# Designing a nanobody against a bacterial glutaredoxin domain-containing protein

The nanobody covers a surface of this bacterial glutaredoxin domain-containing protein made up of β-strands, the C-terminal helix and the short tail beyond it. All structures and outcomes here come from computer prediction, and real binding could differ.

Target sequence: MLAGINEIYAAKSKKTVYIDLRKEKLDSETMKKFILGPTGNLRAPTIRIGKKLMVGFNEESYKKVFRL

Starting nanobody: QVQLQESGGGLVQAGGSLRLSCAASGTDLSLYVMGWYRQAPGKERELVASIDVFGITDYADSVKGRFTISRDNAKNTVYLQMNSLKPEDTAVYYCAVKPYFRRGWYSDTIYWGQGTQVTVSS

Predicted structure:
């Protein structure tokens, strides 16, 4: 489990994923495609809100996905 | 199919309070941003309050400090507590929800309730 993270919300190329780390394992393909950058670090931008992690949302995609 | 049922509207005197509820069936709303819109006669529908999957809220300036949005994911319900009501709050109030997809292309589709009338008399 990522240190203290229960849930991951990730976006790449107009696709979203959601992973509940309490209920499922994070597979390597999803990690490589949606979560990690070319250097093996978390894709930018990364935002932590409590035990939830947001990866790869810019201002435009954040508004489209998370706001009414 | 998401089905939304608003309740809690009605007639109230200025200065009074109402609590709107919006219960969902057909889906689990835990991954939805939820909110309330309102539309008064002759006016455009406007966002009143929203709450996202992180619990972050947003309010129209006209209702800040008076209205409070909350969600209860276990009951599949979003609430709007409306205090210090004014005649200008008179409108049909609509529940609105938008999903976050677990995997796939994002969508900006909003599902709407049928509306509940709120009337504030002076």
């Amino acid at each position: 489990m990522l240190a203290g993270i229960n849930e991951i919300y990730a976006a790449k190329s107009k696709k979203t994923v959601y992973i509940d780390l309490r209920k499922e394992k994070l597979d390597s393909e999803t990690m490589k495609k949606f979560i990690l950058g070319p250097t093996g670090n978390l894709r930018a931008p990364t935002i932590r809100i409590g035990k939830k992690l947001m990866v790869g949302f810019n201002e435009e995609s954040y508004k489209k996905v998370f706001r009414l | 199919q998401v089905q939304l049922q608003e309740s809690g509207g009605g007639l109230v005197q200025a200065g009074g309070s109402l609590r709107l509820s919006c219960a969902a069936s057909g889906t689990d709303l835990s991954l939805y941003v939820m909110g309330w819109y309102r539309q008064a006669p002759g006016k455009e529908r406007e966002l009143v309050a929203s709450i996202d999957v992180f619990g972050i809220t947003d309010y129209a300036d006209s209702v800040k400090g008076r209205f409070t949005i909350s969600r209860d994911n276990a009951k599949n319900t979003v609430y709007l507590q409306m205090n210090s009501l004014k005649p200008e709050d008179t409108a049909v109030y609509y529940c609105a929800v938008k999903p976050y997809f677990r995997r796939g292309w994002y969508s900006d589709t909003i599902y709407w309730g049928q509306g509940t009338q709120v009337t504030v008399s002076s």

Residues are numbered sequentially along each chain, without an antibody numbering scheme. Mutations are always in the nanobody, and each round is compared with the parent, the best design up to that point.

## Round 1

Q: What does S50K/I110F, in CDR2 and CDR3, do to the starting design?

A: The variant is expected to be a much weaker binder, and no reliable complex emerges. Ser50 grazes the target's terminal Leu68, and Ile110 rests against it. Larger side chains may crowd that spot, but neither mutation is tested alone.

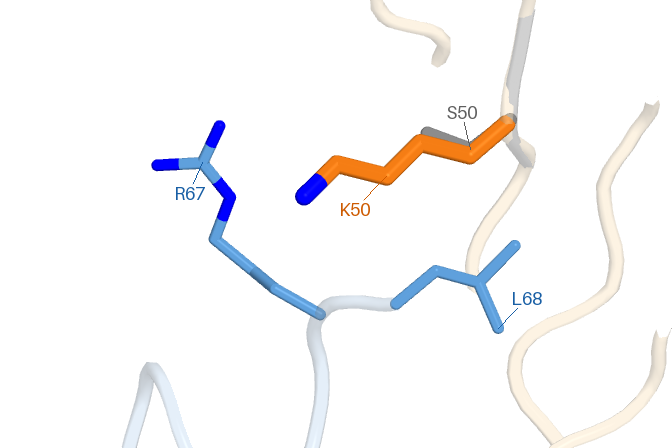
S50K, overlaid on the parent's pose near target Arg67 and Leu68, with the old side chain gray, the new one orange and target residues blue. Here and below, any dashes link polar atoms that lie close in one sampled model; the text goes by what most predictions agree on, which may be fewer bonds.

## Round 2

Q: How does K98A in CDR3 fare?

A: Predicted binding is far weaker, and the nanobody cannot be placed with confidence. Lys98 hydrogen-bonds to the backbone of target Lys64 and Arg67 and touches Val65. Its amine probably suits the carbonyls exposed at the helix end, which alanine cannot bond to.

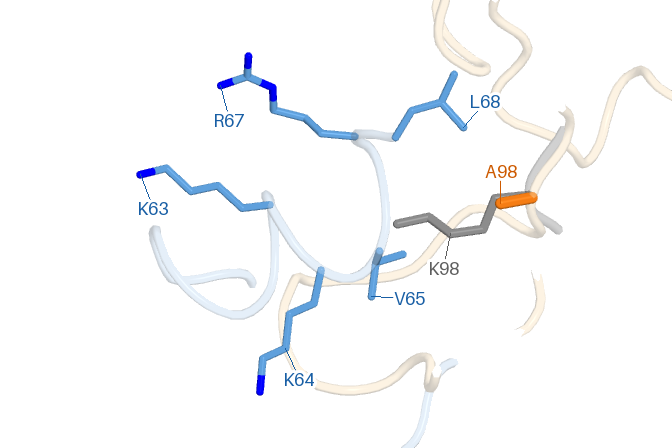
K98A, overlaid on the parent's pose near target Lys64, Val65 and Arg67.

## Round 3

Q: What follows from F54L/V97I, in CDR2 and CDR3?

A: A much weaker binder is expected, with an uncertain binding mode. Phe54 nestles among target Tyr9, Ile49, Lys52, Met54 and Phe66, while Val97 only brushes Leu68. Leucine may underfill the hydrophobic patch, though V97I could also contribute.

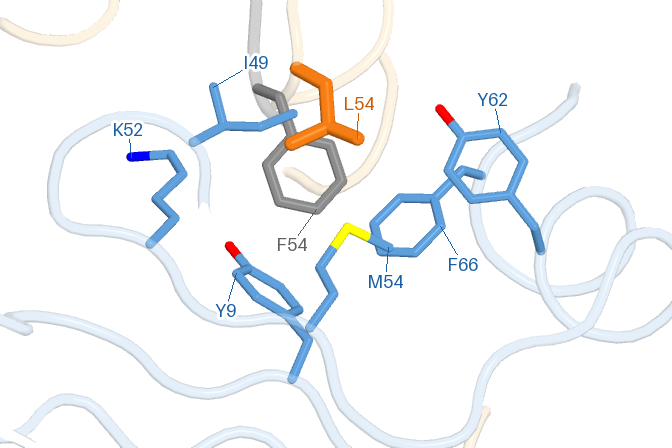
F54L among target Tyr9, Ile49, Lys52, Met54 and Phe66.

## Round 4

Q: What is the effect of F101Y in CDR3?

A: This is expected to be a stronger binder, and it becomes the parent. Either residue hydrogen-bonds to target Thr16 through its backbone, and Ser50 now settles against target Leu68. The added hydroxyl finds no partner on the target, so the contacts do not fully explain the gain.

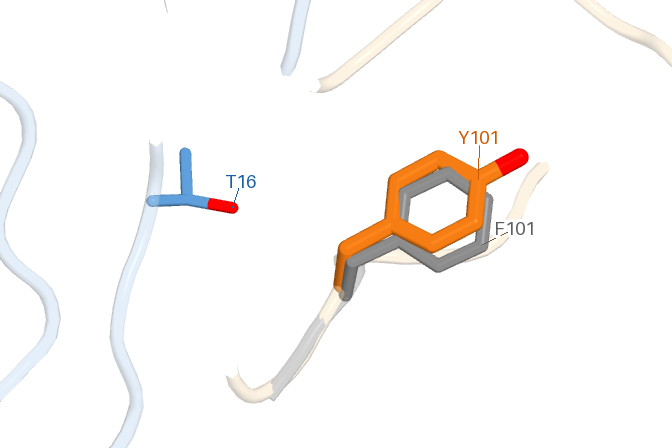
F101Y beside target Thr16.

## Round 5

Q: What happens with Y101E/S107N, both in CDR3?

A: Expected binding is stronger, and both mutations are carried forward. Glu101 keeps the backbone bond to target Thr16, and Asn107, like serine, just skims target Lys64. Glutamate might complement this lysine-rich target, but no new salt bridge appears, and neither mutation can be credited separately.

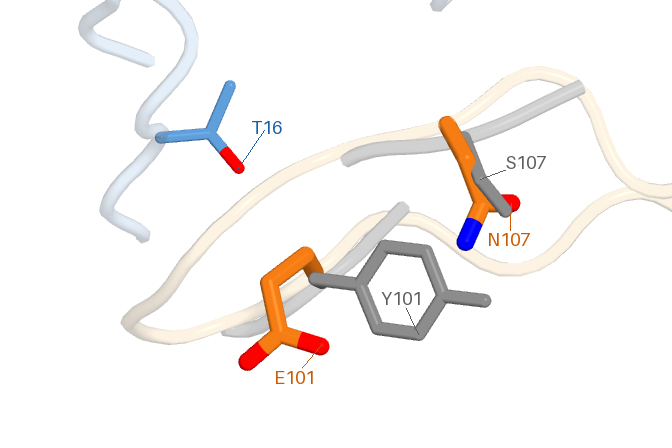
Y101E/S107N, with target Thr16.

## Round 6

Q: Where does Y100S/R102P in CDR3 lead?

A: It gives a far weaker predicted binder. Tyr100 lies among target Tyr9, Thr16, Val17, Tyr18, Phe57, Val65 and Phe66 and hydrogen-bonds to the backbone of Ala10 and Val17. Serine reaches only Val65 and Phe66. Proline, lacking an amide hydrogen, loses Arg102's backbone pairing with target Tyr18, although it bonds to Thr16. Either loss could matter.

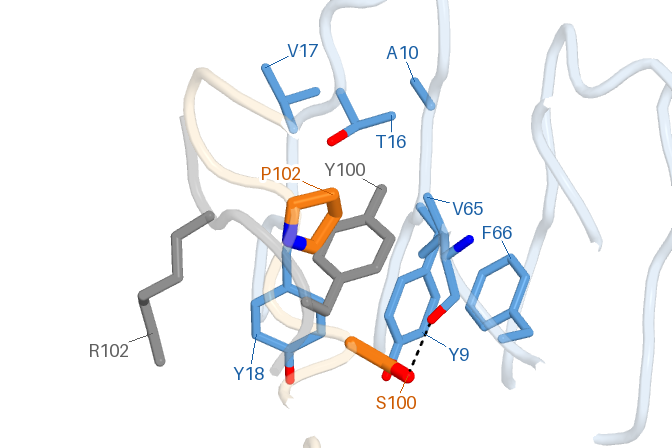
Y100S/R102P near target Tyr9, Thr16, Val17, Tyr18, Val65 and Phe66.

## Round 7

Q: How does E101F/R102Y in CDR3 compare?

A: The model expects much weaker binding. Phe101 keeps the bond to target Thr16. Tyr102 touches target Val17 and Tyr18 without pairing backbones, while Arg103 loses its bond to target Thr30 and Gly104 its pairing with Thr16. The starting design had these bonds with Phe101 present, so R102Y is the likelier cause.

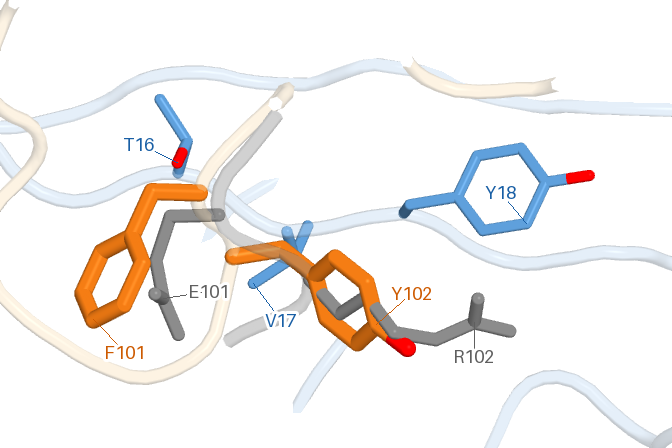
E101F/R102Y beside target Thr16, Val17 and Tyr18.

## Round 8

Q: What comes of V33H/S50Y, in CDR1 and CDR2?

A: The pair is expected to weaken binding greatly. Both original residues touch target Leu68, and Val33 also meets Phe66. The replacements add hydrogen bonds to the target's helix-end backbone, but Leu31 leaves target Tyr9 and Val53 loses its backbone bond to target Lys52. The extra bulk may nudge the nanobody out of place.

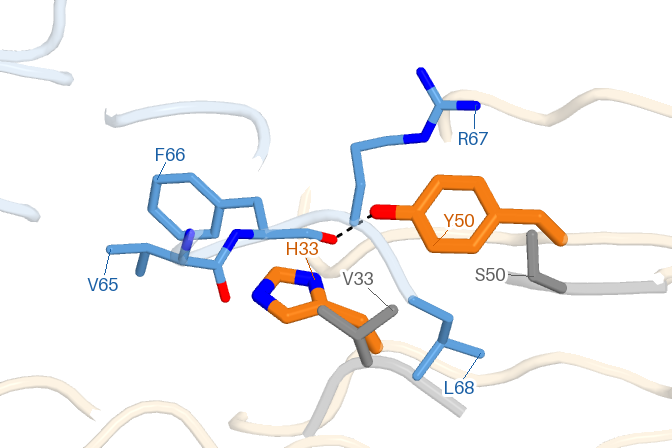
V33H/S50Y near target Val65, Phe66, Arg67 and Leu68.

## Round 9

Q: What does G104I in CDR3 do?

A: It yields a much weaker binder in the prediction. Gly104 pairs backbones with target Thr16, whereas isoleucine only grazes Thr16 and Val17. Leu31 also leaves target Tyr9 and Tyr18, despite new CDR1 contacts elsewhere. The loop may need glycine's small size or backbone freedom.

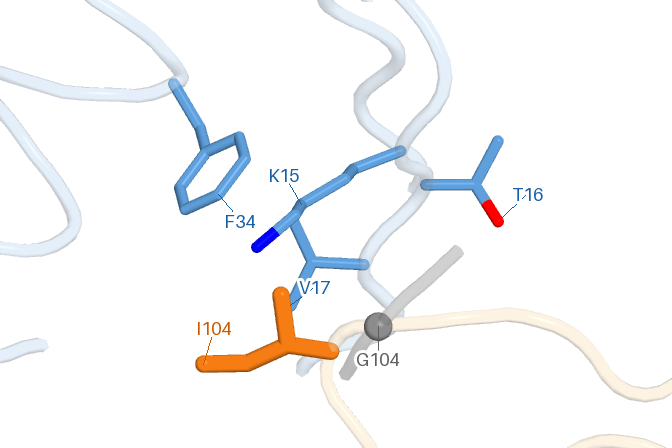
G104I near target Lys15, Thr16, Val17 and Phe34.

## Round 10

Q: How does Y100F/E101K in CDR3 turn out?

A: Far weaker binding is expected. Phe100 keeps tyrosine's packing partners but, without the hydroxyl, loses the bonds to target Ala10 and Val17. Lys101 retains the backbone bond to target Thr16 while reversing the charge beside a basic surface. Both are plausible causes.

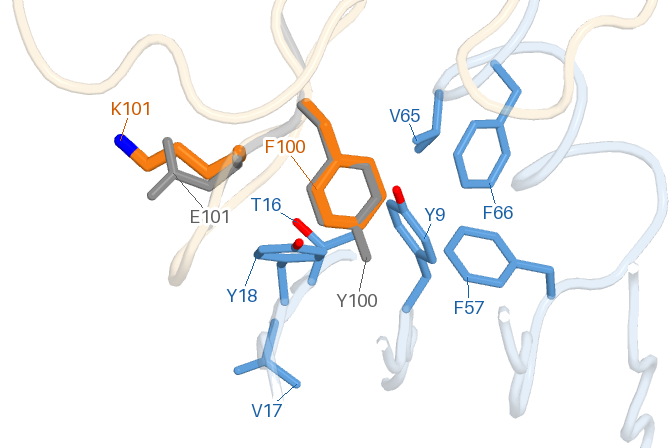
Y100F/E101K with target Tyr9, Thr16, Val17, Tyr18, Phe57, Val65 and Phe66.

## Round 11

Q: What results from L31G in CDR1?

A: The design is predicted to be a much weaker binder. Leu31 lies against target Tyr9 and Tyr18, while glycine scarcely reaches Tyr9. Tyr100 also loses target Ala10 and Phe57, suggesting that leucine helps seat CDR3.

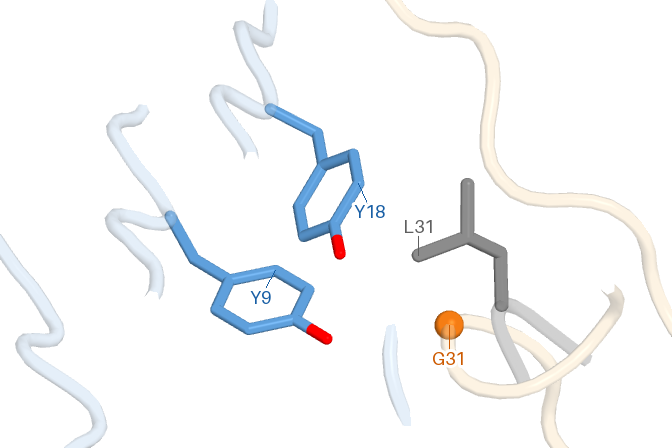
L31G beside target Tyr9 and Tyr18.

## Round 12

Q: And S30V, also in CDR1?

A: Expected binding weakens sharply. Neither residue touches the target consistently, yet Val53 loses its bond to target Lys52, and Tyr100 loses target Ala10 and Phe57. Local contacts offer no explanation, though the loop's shape may change.

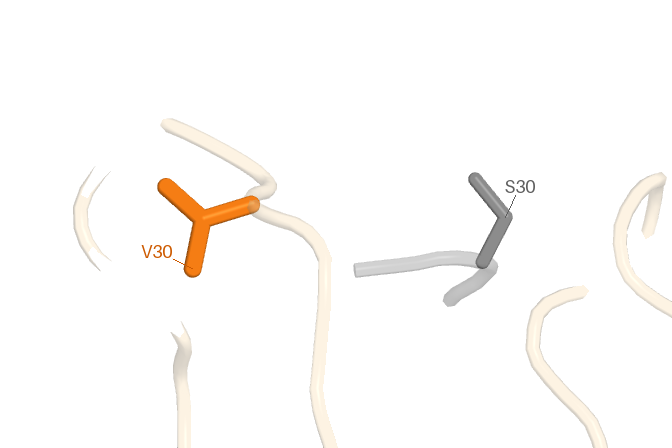
S30V, with the parent overlaid on the new pose and no target residue near enough to draw.

## Round 13

Q: What is the outcome of Y100L in CDR3?

A: This variant should be a far weaker binder, according to the model. Of tyrosine's partners on the target, leucine keeps only Tyr9 and Tyr18, and it makes no hydrogen bonds. Hydrophobicity alone seems insufficient.

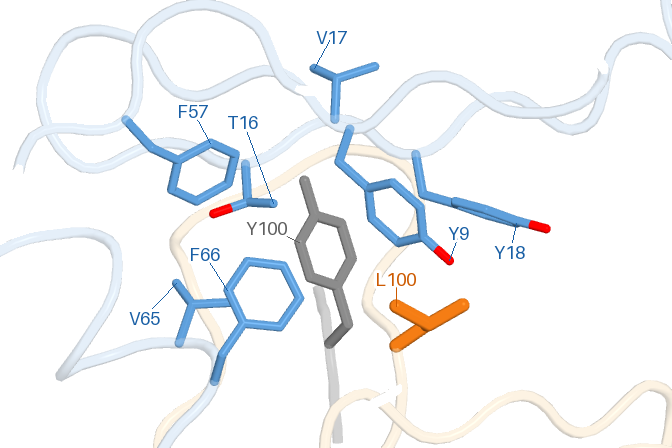
Y100L among target Tyr9, Thr16, Val17, Tyr18, Phe57, Val65 and Phe66.

## Round 14

Q: How does L31W in CDR1 perform?

A: The prediction is for much weaker binding. Tryptophan gives up leucine's contacts with target Tyr9 and Tyr18 and finds no lasting replacement. Together with the glycine result, this suggests the site prefers a medium-sized side chain.

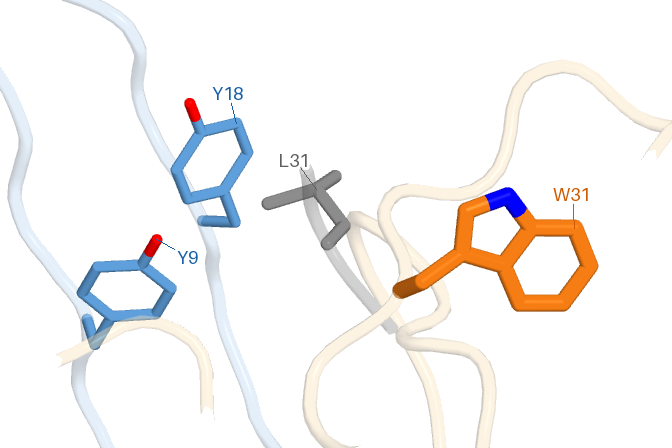
L31W beside target Tyr9 and Tyr18.

## Round 15

Q: What does A96L, at the base of CDR3, change?

A: It is expected to make a much weaker binder. Leucine presses on target Leu68, which alanine only skims, but the nanobody shifts, and Tyr32 replaces Leu31 against target Tyr9 and Tyr18. The added bulk apparently disturbs the wider fit.

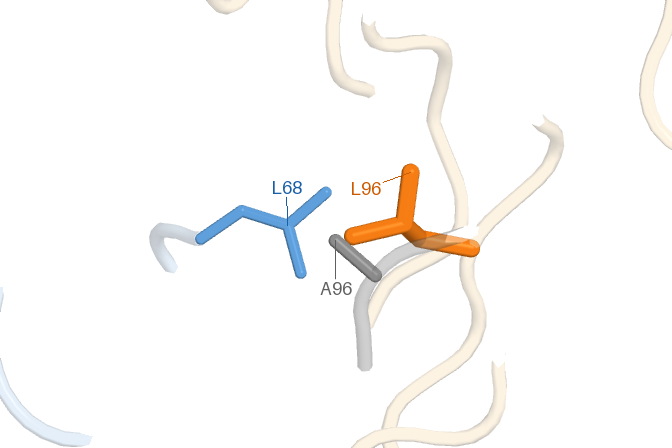
A96L beside target Leu68.

## Round 16

Q: How does G104T in CDR3 fare?

A: Predicted binding falls far below the parent's. Like isoleucine, threonine loses the backbone pairing with target Thr16, and Leu31 leaves both target tyrosines. Polar and nonpolar β-branched residues behave alike, pointing to shape as the problem.

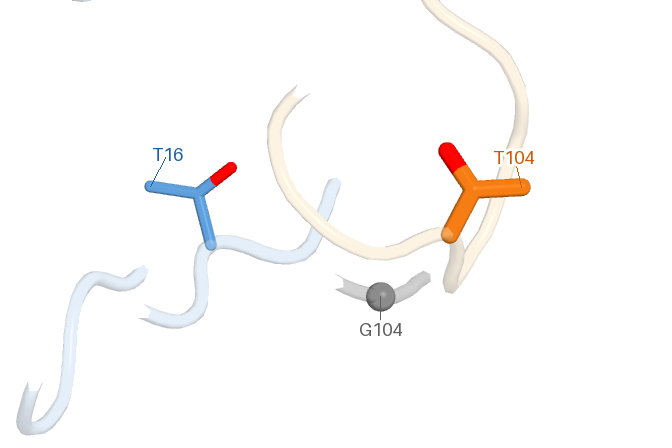
G104T beside target Thr16.

## Round 17

Q: What happens with Y100M in CDR3?

A: A far weaker binder is predicted. Methionine holds only target Tyr9 and Tyr18 and loses tyrosine's hydrogen bonds, and a new salt bridge from Arg103 to target Asp27 does not compensate. A flexible chain seems a poor substitute for the ring.

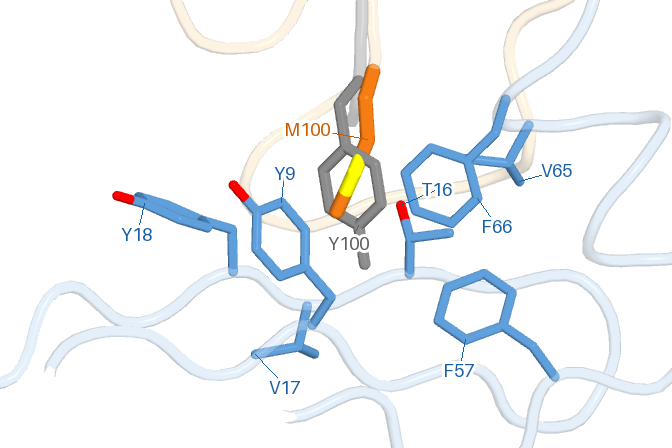
Y100M among target Tyr9, Thr16, Val17, Tyr18, Phe57, Val65 and Phe66.

## Round 18

Q: What follows from Y106L in CDR3?

A: The nanobody is expected to bind much more weakly. Leucine keeps the backbone pairing with target Lys14 and still touches Thr16 and Ser61, but loses Lys15, Lys64 and Val65. Tyrosine's longer reach probably bridges the target's strand and helix.

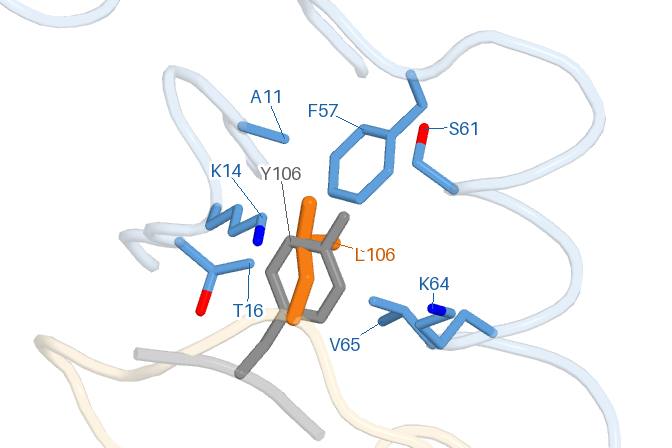
Y106L near target Lys14, Thr16, Ser61, Lys64 and Val65.

## Round 19

Q: What is the effect of Y100W in CDR3?

A: It is expected to be a much weaker binder. Tryptophan keeps most of tyrosine's packing but loses target Val17 and the hydrogen bond to Ala10, while Glu101 releases target Thr16. A large ring apparently cannot replace a well-placed hydroxyl.

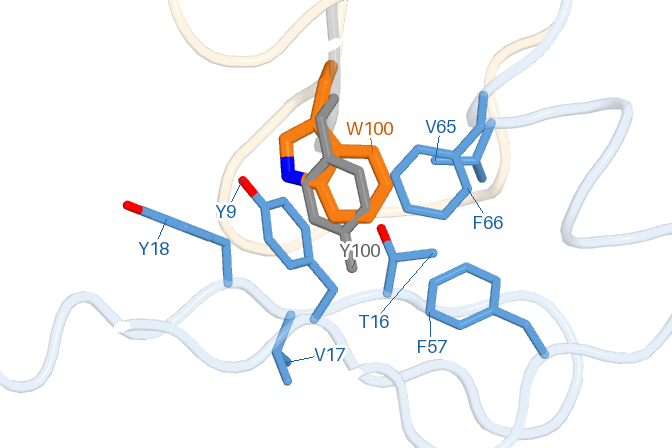
Y100W among target Tyr9, Thr16, Val17, Tyr18, Phe57, Val65 and Phe66.

## The best design

The round 5 design, carrying F101E/S107N relative to the start, is the best overall. It has a confidently modelled interface and is expected to be a much stronger binder than the starting nanobody.

Final sequence: QVQLQESGGGLVQAGGSLRLSCAASGTDLSLYVMGWYRQAPGKERELVASIDVFGITDYADSVKGRFTISRDNAKNTVYLQMNSLKPEDTAVYYCAVKPYERRGWYNDTIYWGQGTQVTVSS

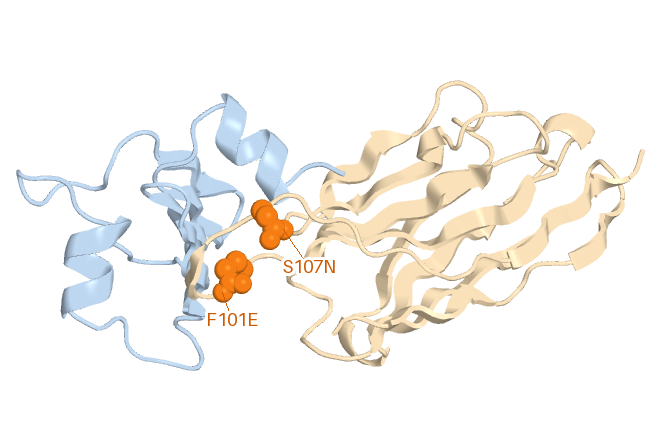
The final complex, with the target pale blue, the nanobody pale orange and the side chains that differ from the start as orange spheres.

## What this target wants from a binder

The predictions favor tyrosine at nanobody position 100, where it combines aromatic packing with hydrogen bonds to the target's backbone. They also favor Lys98 at the target's helix end, medium-sized Leu31 against the target's tyrosines, and Tyr106 between strand and helix. Phe54 covers a hydrophobic patch, though its replacement is tested only in a pair.

CDR3's backbone pairing with target Lys14, Thr16 and Tyr18 appears best preserved with Gly104 and probably Arg102. Position 101 binds through its backbone and accepts varied side chains, with glutamate favored in combination with Asn107.

The predictions disfavor extra bulk around target Leu68, β-branched residues at nanobody position 104, and valine in place of Ser30. New contacts do not appear to help when they cost the existing fit.